# Side-chain swaps in a minibinder for a tRNA methyltransferase

The target is a tRNA methyltransferase from Anaerobacillus, possibly just one domain of it. The site is mostly helical, with hydrophobic side chains alongside polar and charged ones.

Target sequence: MNPFILQMVNHKLNTLTKEELIQYAKQYQFKISDAQATKIIAILRSERIDVTNKAQRERILAKVKQQIDAKTEKQVNEMLKQYDQYL

Starting minibinder, 77 residues: NIKRFFRFWAFDFIRDHPKEFKRAAKNDEELRRLAKRRAREVVEFYIDKGGLNYSEDEVEDLVDSFAEELFEVAKNN

Computed backbone of the complex, before any changes:
């Protein structure tokens, strides 16, 4: 695992803005509303993100499913999986 | 595959600095200087933020790799 890539990914996830999240979702042809994006960012800020932590990832996705819906959880999971190809 | 990651990151970076890169893209020499300067700033920032311990040669390799991706993305987009 490249520690430089890891540092950049973790920093991005820990500083991700609502506007950036909406733009990333558009790149994957997902539509995420402003309200949904607000909730997703709040969930991401509830913990300090380490993208290699599988238990944390599962907890975050469960919160997205519980607080928003299963469709949004699958969309967030898909976007997180994009980082896996670099790690 | 750090090259693919830097390509991905270059798109985000240029989106956030569009006027600077659009202006420089008209001259390859200017674009290469801009790309290298910005790549060094980014690489050094994340090395420092992560407390990473790289040699000068390793830093230059990272800088050169990211600068190339910045140049290619800005030139072709």
């Amino acid at each position: 695992m490249n520690p430089f890539i890891l540092q950049m990914v973790n920093h991005k996830l820990n500083t991700l803005t609502k506007e950036e999240l909406i733009q990333y979702a558009k790149q994957y042809q997902f539509k995420i509303s402003d309200a949904q994006a607000t909730k997703i960012i709040a969930i991401l800020r509830s913990e300090r993100i380490d993208v290699t932590n599988k238990a944390q990832r599962e907890r975050i996705l469960a919160k997205v499913k519980q607080q928003i819906d299963a469709k949004t959880e699958k969309q967030v999971n898909e976007m997180l999986k994009q980082y896996d190809q670099y790690l | 595959n750090i090259k693919r990651f830097f390509r991905f990151w270059a798109f985000d970076f240029i989106r956030d600095h569009p006027k600077e890169f659009k202006r420089a893209a008209k001259n390859d020499e200017e674009l290469r200087r801009l790309a290298k300067r910005r790549a060094r700033e980014v690489v050094e920032f994340y090395i420092d933020k992560g407390g990473l311990n790289y040699s000068e040669d390793e830093v230059e390799d990272l800088v050169d790799s990211f600068a190339e991706e910045l140049f290619e993305v800005a030139k072709n987009n």

At the start, binder helix 1 lies against target residues including I5, M8, Y24 and Y86, while helix 3 meets target F4, Q7 and H11. All structures and outcomes here are computed, so each verdict rests on a predicted interface and not on an experiment. Each variant makes a swap in the current lead, the best design so far, and is compared with it.

## 1. F5L

Q: Binder F5, in helix 1, rests against target I5, M8, V9 and Y86. What does leucine do in its place?

A: The swap is expected to reduce affinity, so the starting design remains the current lead. The variant cannot be placed on the target with confidence, leaving its contacts unknown. Leucine's branched shape may fit poorly where the flat ring lay.

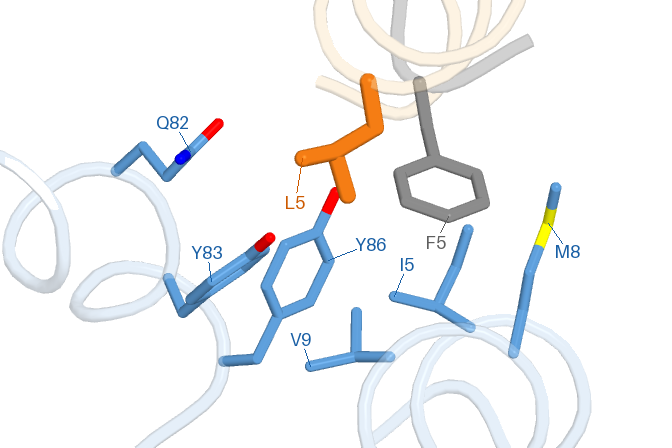
Binder swap F5L, with the old side chain gray, the new one orange, and target I5, M8, V9, Q82, Y83 and Y86 blue. Here and below, any dashes link polar atoms that lie close in one sampled model; the text follows the consensus of the predictions, so the two can differ.

## 2. F5I

Q: How does isoleucine fare in place of the same binder ring, beside target I5, M8, V9 and Y86?

A: Computed binding goes down, and F5 stays. Again the bound arrangement is uncertain. Hydrophobicity alone seems insufficient here, and isoleucine's branch near the backbone may be awkward to accommodate.

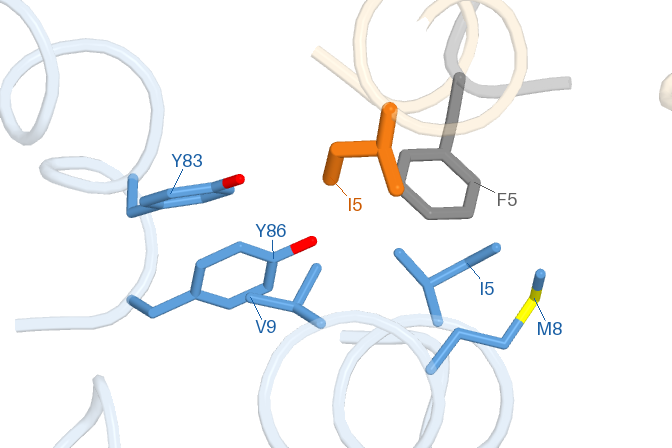
Binder swap F5I with target I5, M8, V9, Y83 and Y86.

## 3. L62E

Q: Binder L62, in helix 4, touches target F4. What follows when it becomes glutamate?

A: Predicted affinity is much lower, and the swap is dropped. No reliable complex emerges. L62 is one of several hydrophobic binder residues around target F4, so a charge here probably pays heavily for leaving water and may also disturb the binder's fold.

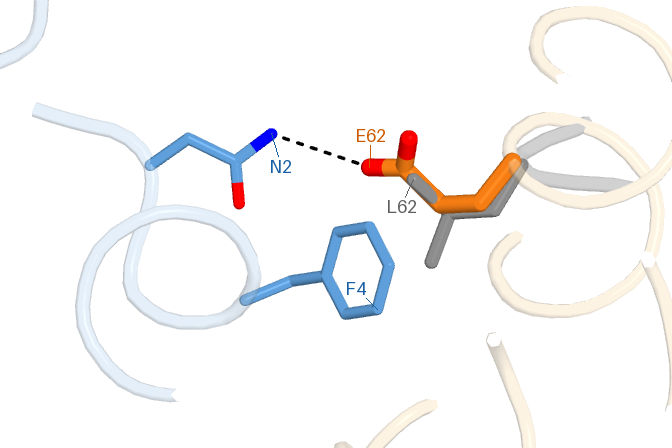
Binder swap L62E with target N2 and F4.

## 4. F5A

Q: Alanine removes the ring that binder F5 sets against target I5, M8, V9 and Y86. What is the effect?

A: It is predicted to be harmless, though the current lead stays. A5 still reaches target I5 and Y86, while binder W9 gains target V9 and binder D12 forms a salt bridge with target K12. These gains may offset the missing ring, and a small side chain may avoid the fitting problems of branched ones.

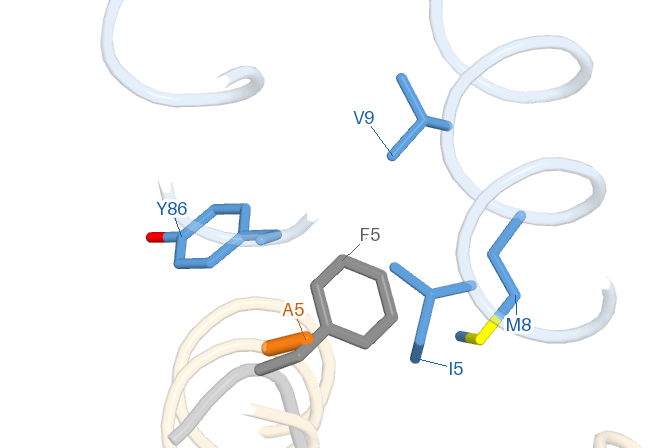
Binder swap F5A with target I5, M8, V9 and Y86.

## 5. I47L

Q: Binder I47, in helix 3, leans on target F4. Does changing it to leucine matter?

A: Computed binding is about the same, and I47 is retained. L47 also meets target F4, and binder F8 picks up target Q82. Either branching pattern appears to supply the hydrophobic surface.

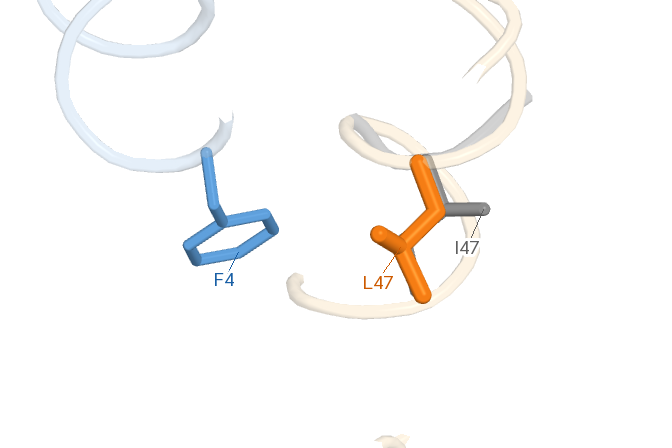
Binder swap I47L with target F4.

## 6. W9F

Q: Binder W9, in helix 1, contacts target M8 and K12. How does the smaller phenylalanine compare?

A: Predicted affinity hardly moves, so W9 stays. F9 keeps target M8 but loses K12, suggesting that the lysine contact adds little.

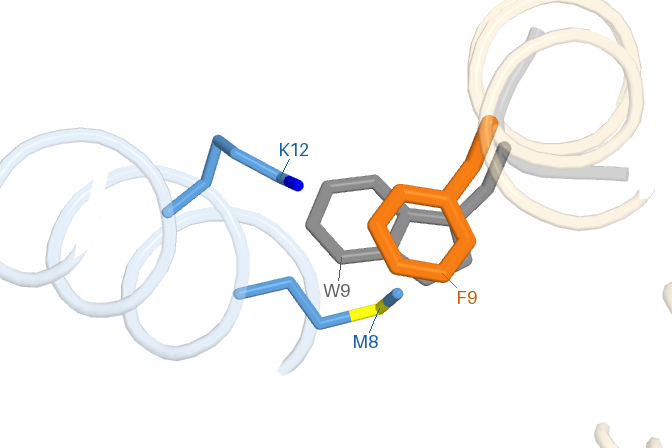
Binder swap W9F with target M8 and K12.

## 7. L52M

Q: From a binder loop, L52 touches target P3 and F4. What happens with methionine?

A: The swap is predicted to be neutral and is not kept. M52 holds on to target F4 and trades P3 for Q7, while binder Y46 loses its contact with target Q7. The flexible chain seems to redistribute contacts without a net gain.

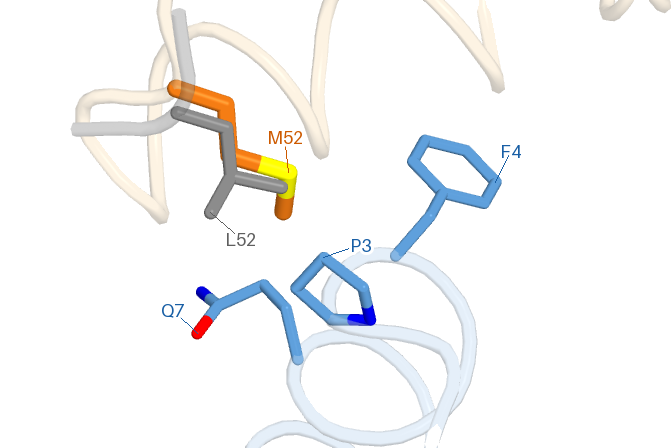
Binder swap L52M with target P3, F4 and Q7.

## 8. F5Y

Q: Tyrosine adds a hydroxyl to binder F5, which sits among target I5, M8, V9 and Y86. How does the design respond?

A: Predicted affinity is lower, and F5 remains. Y5 touches the same residues, so the contacts do not explain the drop. One possibility is that the hydroxyl is crowded or lacks a hydrogen-bond partner.

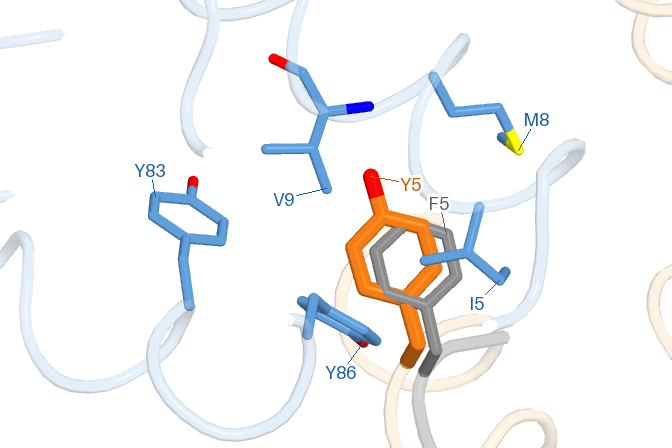
Binder swap F5Y with target I5, M8, V9, Y83 and Y86.

## 9. D16G

Q: Binder D16, in helix 1, lies near target E20, and both are negatively charged. What does glycine change?

A: Computed binding stays about level, and the current lead is unchanged. G16 has no consistent contact with the target. Any relief from repulsion may be cancelled by glycine's tendency to loosen a helix.

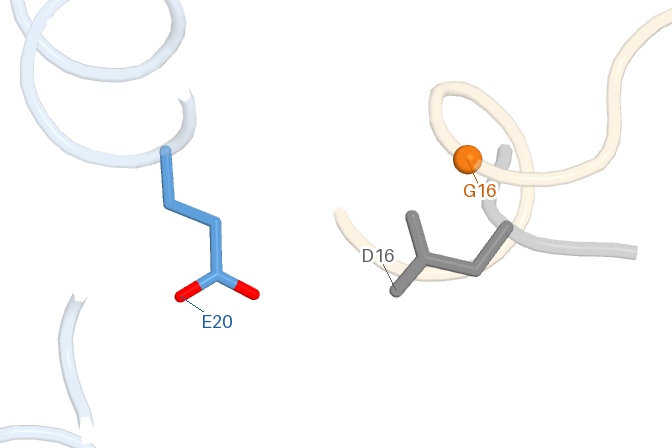
Binder swap D16G with target E20.

## 10. Y46N

Q: Binder Y46, in helix 3, lies against target F4, Q7, M8 and H11 and hydrogen-bonds to H11. What does asparagine do here?

A: It is expected to enhance affinity greatly, and this variant becomes the current lead. N46 still touches target F4, Q7 and M8, but gives up H11 and hydrogen-bonds to Q7. The short amide probably pairs well with the glutamine and fits more easily than the bulky ring. Touching more residues is evidently no guarantee of a better fit.

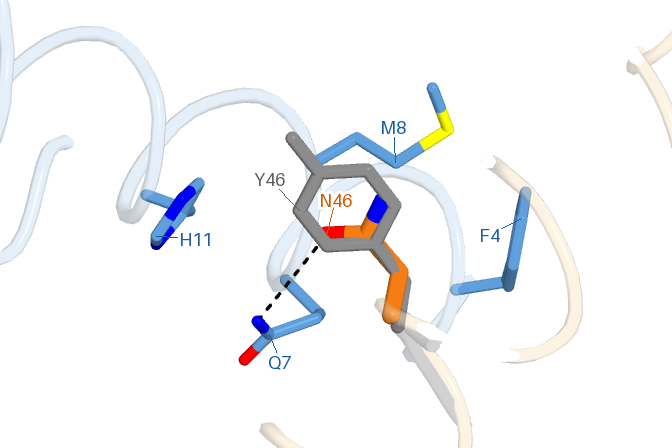
Binder swap Y46N with target F4, Q7, M8 and H11.

## 11. F8Q

Q: Binder F8, in helix 1, sits against target Y83 and Y86. How does glutamine serve there?

A: This swap is predicted to be harmful and is discarded. Q8 hydrogen-bonds to target Q82 and Y86, but the ring packing is gone and binder R4 loses target Y86. The new bonds, which compete with water, probably cannot repay the lost aromatic contact.

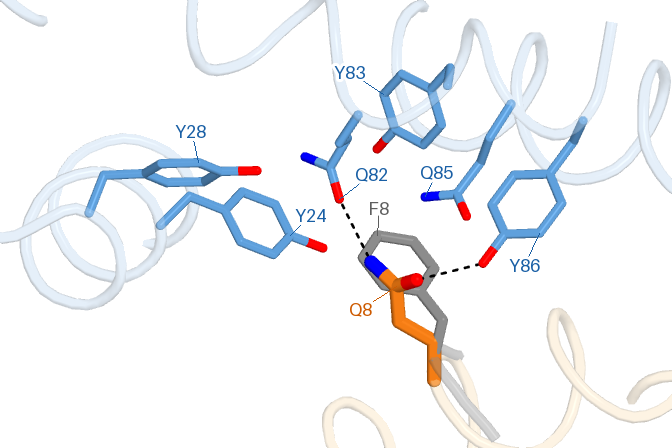
Binder swap F8Q with target Y24, Y28, Q82, Y83, Q85 and Y86.

## 12. R4I

Q: In the current lead, R4 of binder helix 1 hydrogen-bonds to target Q85 and lies along Y86. What if it becomes isoleucine?

A: Computed binding goes down, so R4 stays. I4 keeps target Y86 but has no hydrogen bond to Q85, and binder K49 slips off target Q7. A short, branched, nonpolar chain may suit this partly polar spot less than a long, charged one.

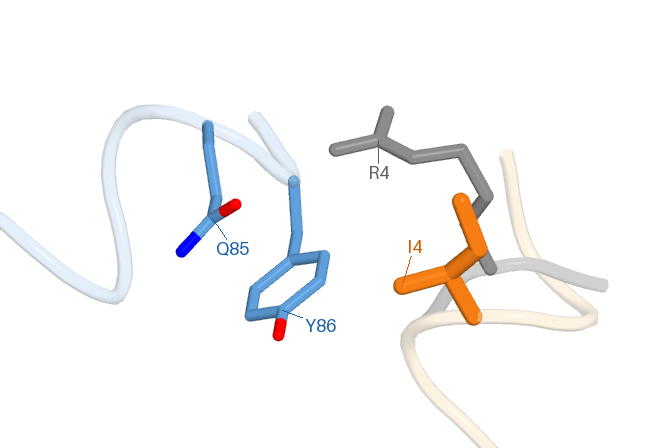
Binder swap R4I with target Q85 and Y86.

## 13. D16L

Q: Binder D16 still faces the like charge of target E20. What is the result of leucine?

A: Predicted affinity is higher, and D16L joins Y46N in the current lead. L16 rests against target E20, and binder R15 gains contact with target Q27. Like glycine, leucine removes the charge, but it also offers packing surface and favors a helix, which may explain the difference.

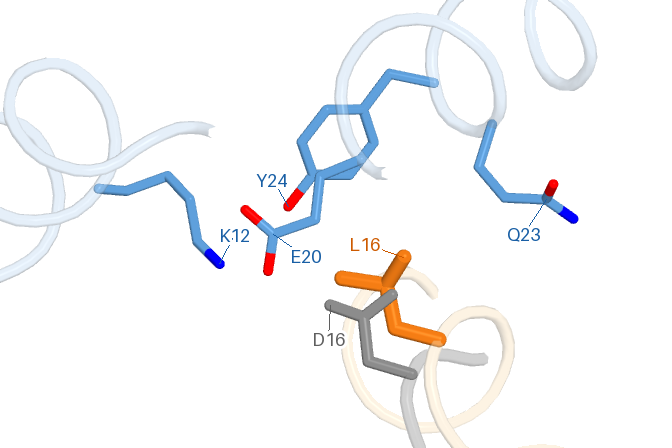
Binder swap D16L with target K12, E20, Q23 and Y24.

## 14. F6L

Q: Binder F6, in helix 1, meets target F4. How does leucine perform instead?

A: The swap is predicted to be harmless but is not adopted. L6 only grazes target F4, and binder N46 loses contact with that ring. The other binder residues around it may provide enough cover.

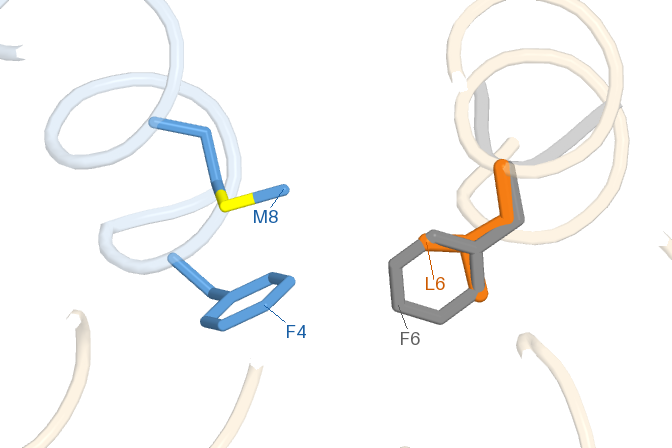
Binder swap F6L with target F4 and M8.

## 15. K49E

Q: Binder K49, in helix 3, now lightly brushes target Q7 and H11. What does reversing its charge with glutamate do?

A: There is little change in computed binding, and K49 is kept. E49 makes the same faint contacts, so charge seems to matter little at this edge of the interface.

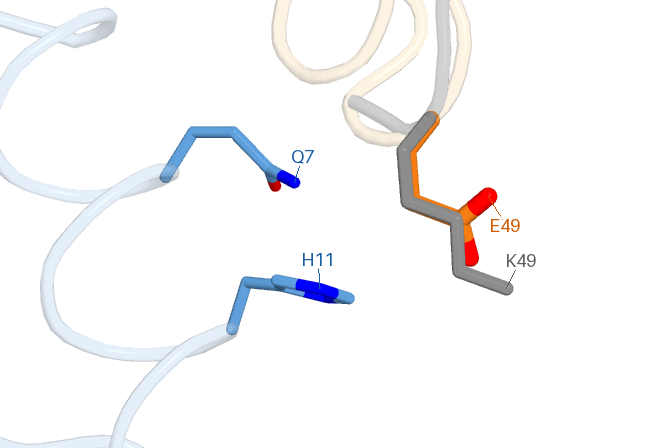
Binder swap K49E with target Q7 and H11.

## 16. W9A

Q: Binder W9 now spans target M8, V9 and K12. What comes of trimming it to alanine?

A: Predicted affinity holds roughly steady, and the current lead stands. A9 scarcely reaches target M8, while binder D12 gains a salt bridge with target K12, which may compensate. Together with W9F, this suggests the large ring is dispensable.

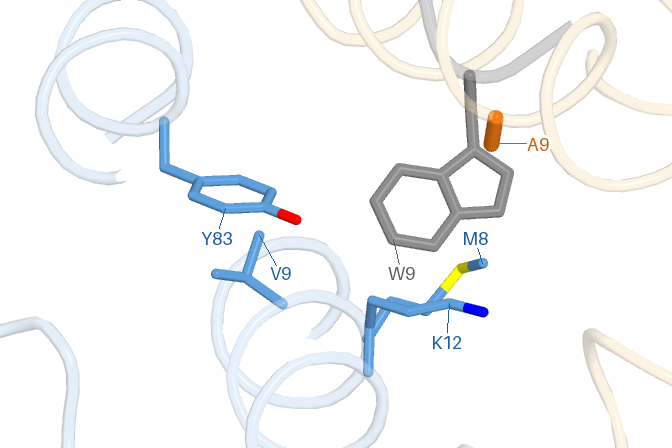
Binder swap W9A with target M8, V9, K12 and Y83.

## 17. D12L

Q: Binder D12, in helix 1, touches target Y24. How does leucine fare at this position?

A: It is expected to leave affinity much as it was, so D12 remains. L12 also touches target Y24, and binder R15 gains target Q23. Extra hydrophobic surface apparently brings no net benefit here.

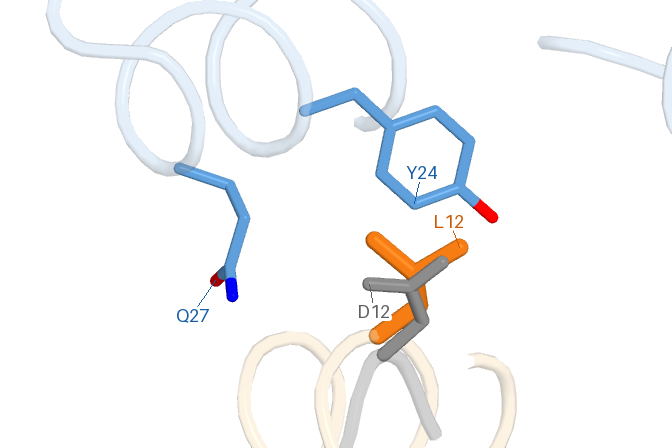
Binder swap D12L with target Y24 and Q27.

## 18. R4K

Q: Binder R4 hydrogen-bonds to target Q85 and contacts Y86. What does lysine do in its place?

A: Computed binding is essentially unchanged, and R4 is retained. K4 skims target Y86 and lacks the bond to Q85. Since isoleucine and lysine both lose that bond but only isoleucine is predicted to be harmful, positive charge or flexibility probably matters more than the bond itself.

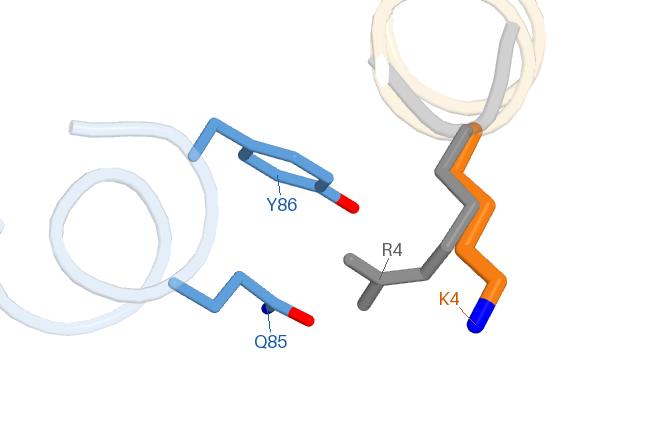
Binder swap R4K with target Q85 and Y86.

## What this target wants from a binder

The best design carries Y46N and D16L. Its interface is confidently modelled, and its predicted affinity is much higher than that of the start.

Final sequence: NIKRFFRFWAFDFIRLHPKEFKRAAKNDEELRRLAKRRAREVVEFNIDKGGLNYSEDEVEDLVDSFAEELFEVAKNN

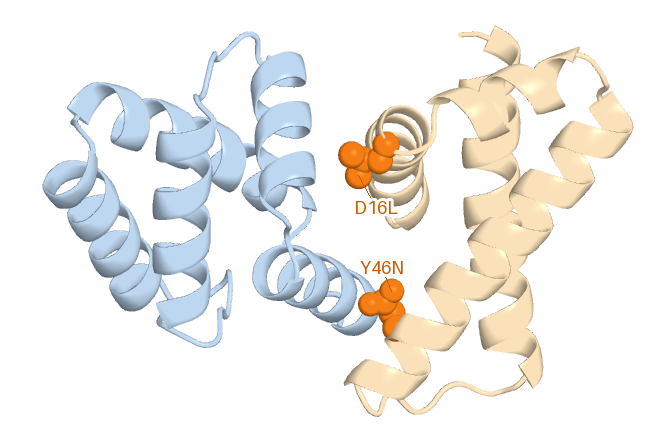
The final complex, with the target pale blue, the binder pale orange and the side chains that differ from the start as orange spheres.

The predictions favor a hydrophobic enclosure for target F4, formed by binder F6, V43, I47, L52, Y54 and L62. Conservative swaps are tolerated at positions 6, 47 and 52, whereas glutamate at 62 is strongly disfavored. Nearby, the largest gain comes from a small amide at binder position 46 that hydrogen-bonds to target Q7.

Along binder helix 1, the predictions favor an aromatic ring at 8 against target Y83 and Y86, a long positive side chain at 4, and leucine at 16 beside target E20, where it does better than aspartate. Binder position 5 accepts phenylalanine or alanine, and positions 9, 12 and 49 tolerate the swaps tried. In this helix, the predictions argue against leucine, isoleucine or tyrosine at 5, isoleucine at 4, and trading the ring at 8 for glutamine's hydrogen bonds.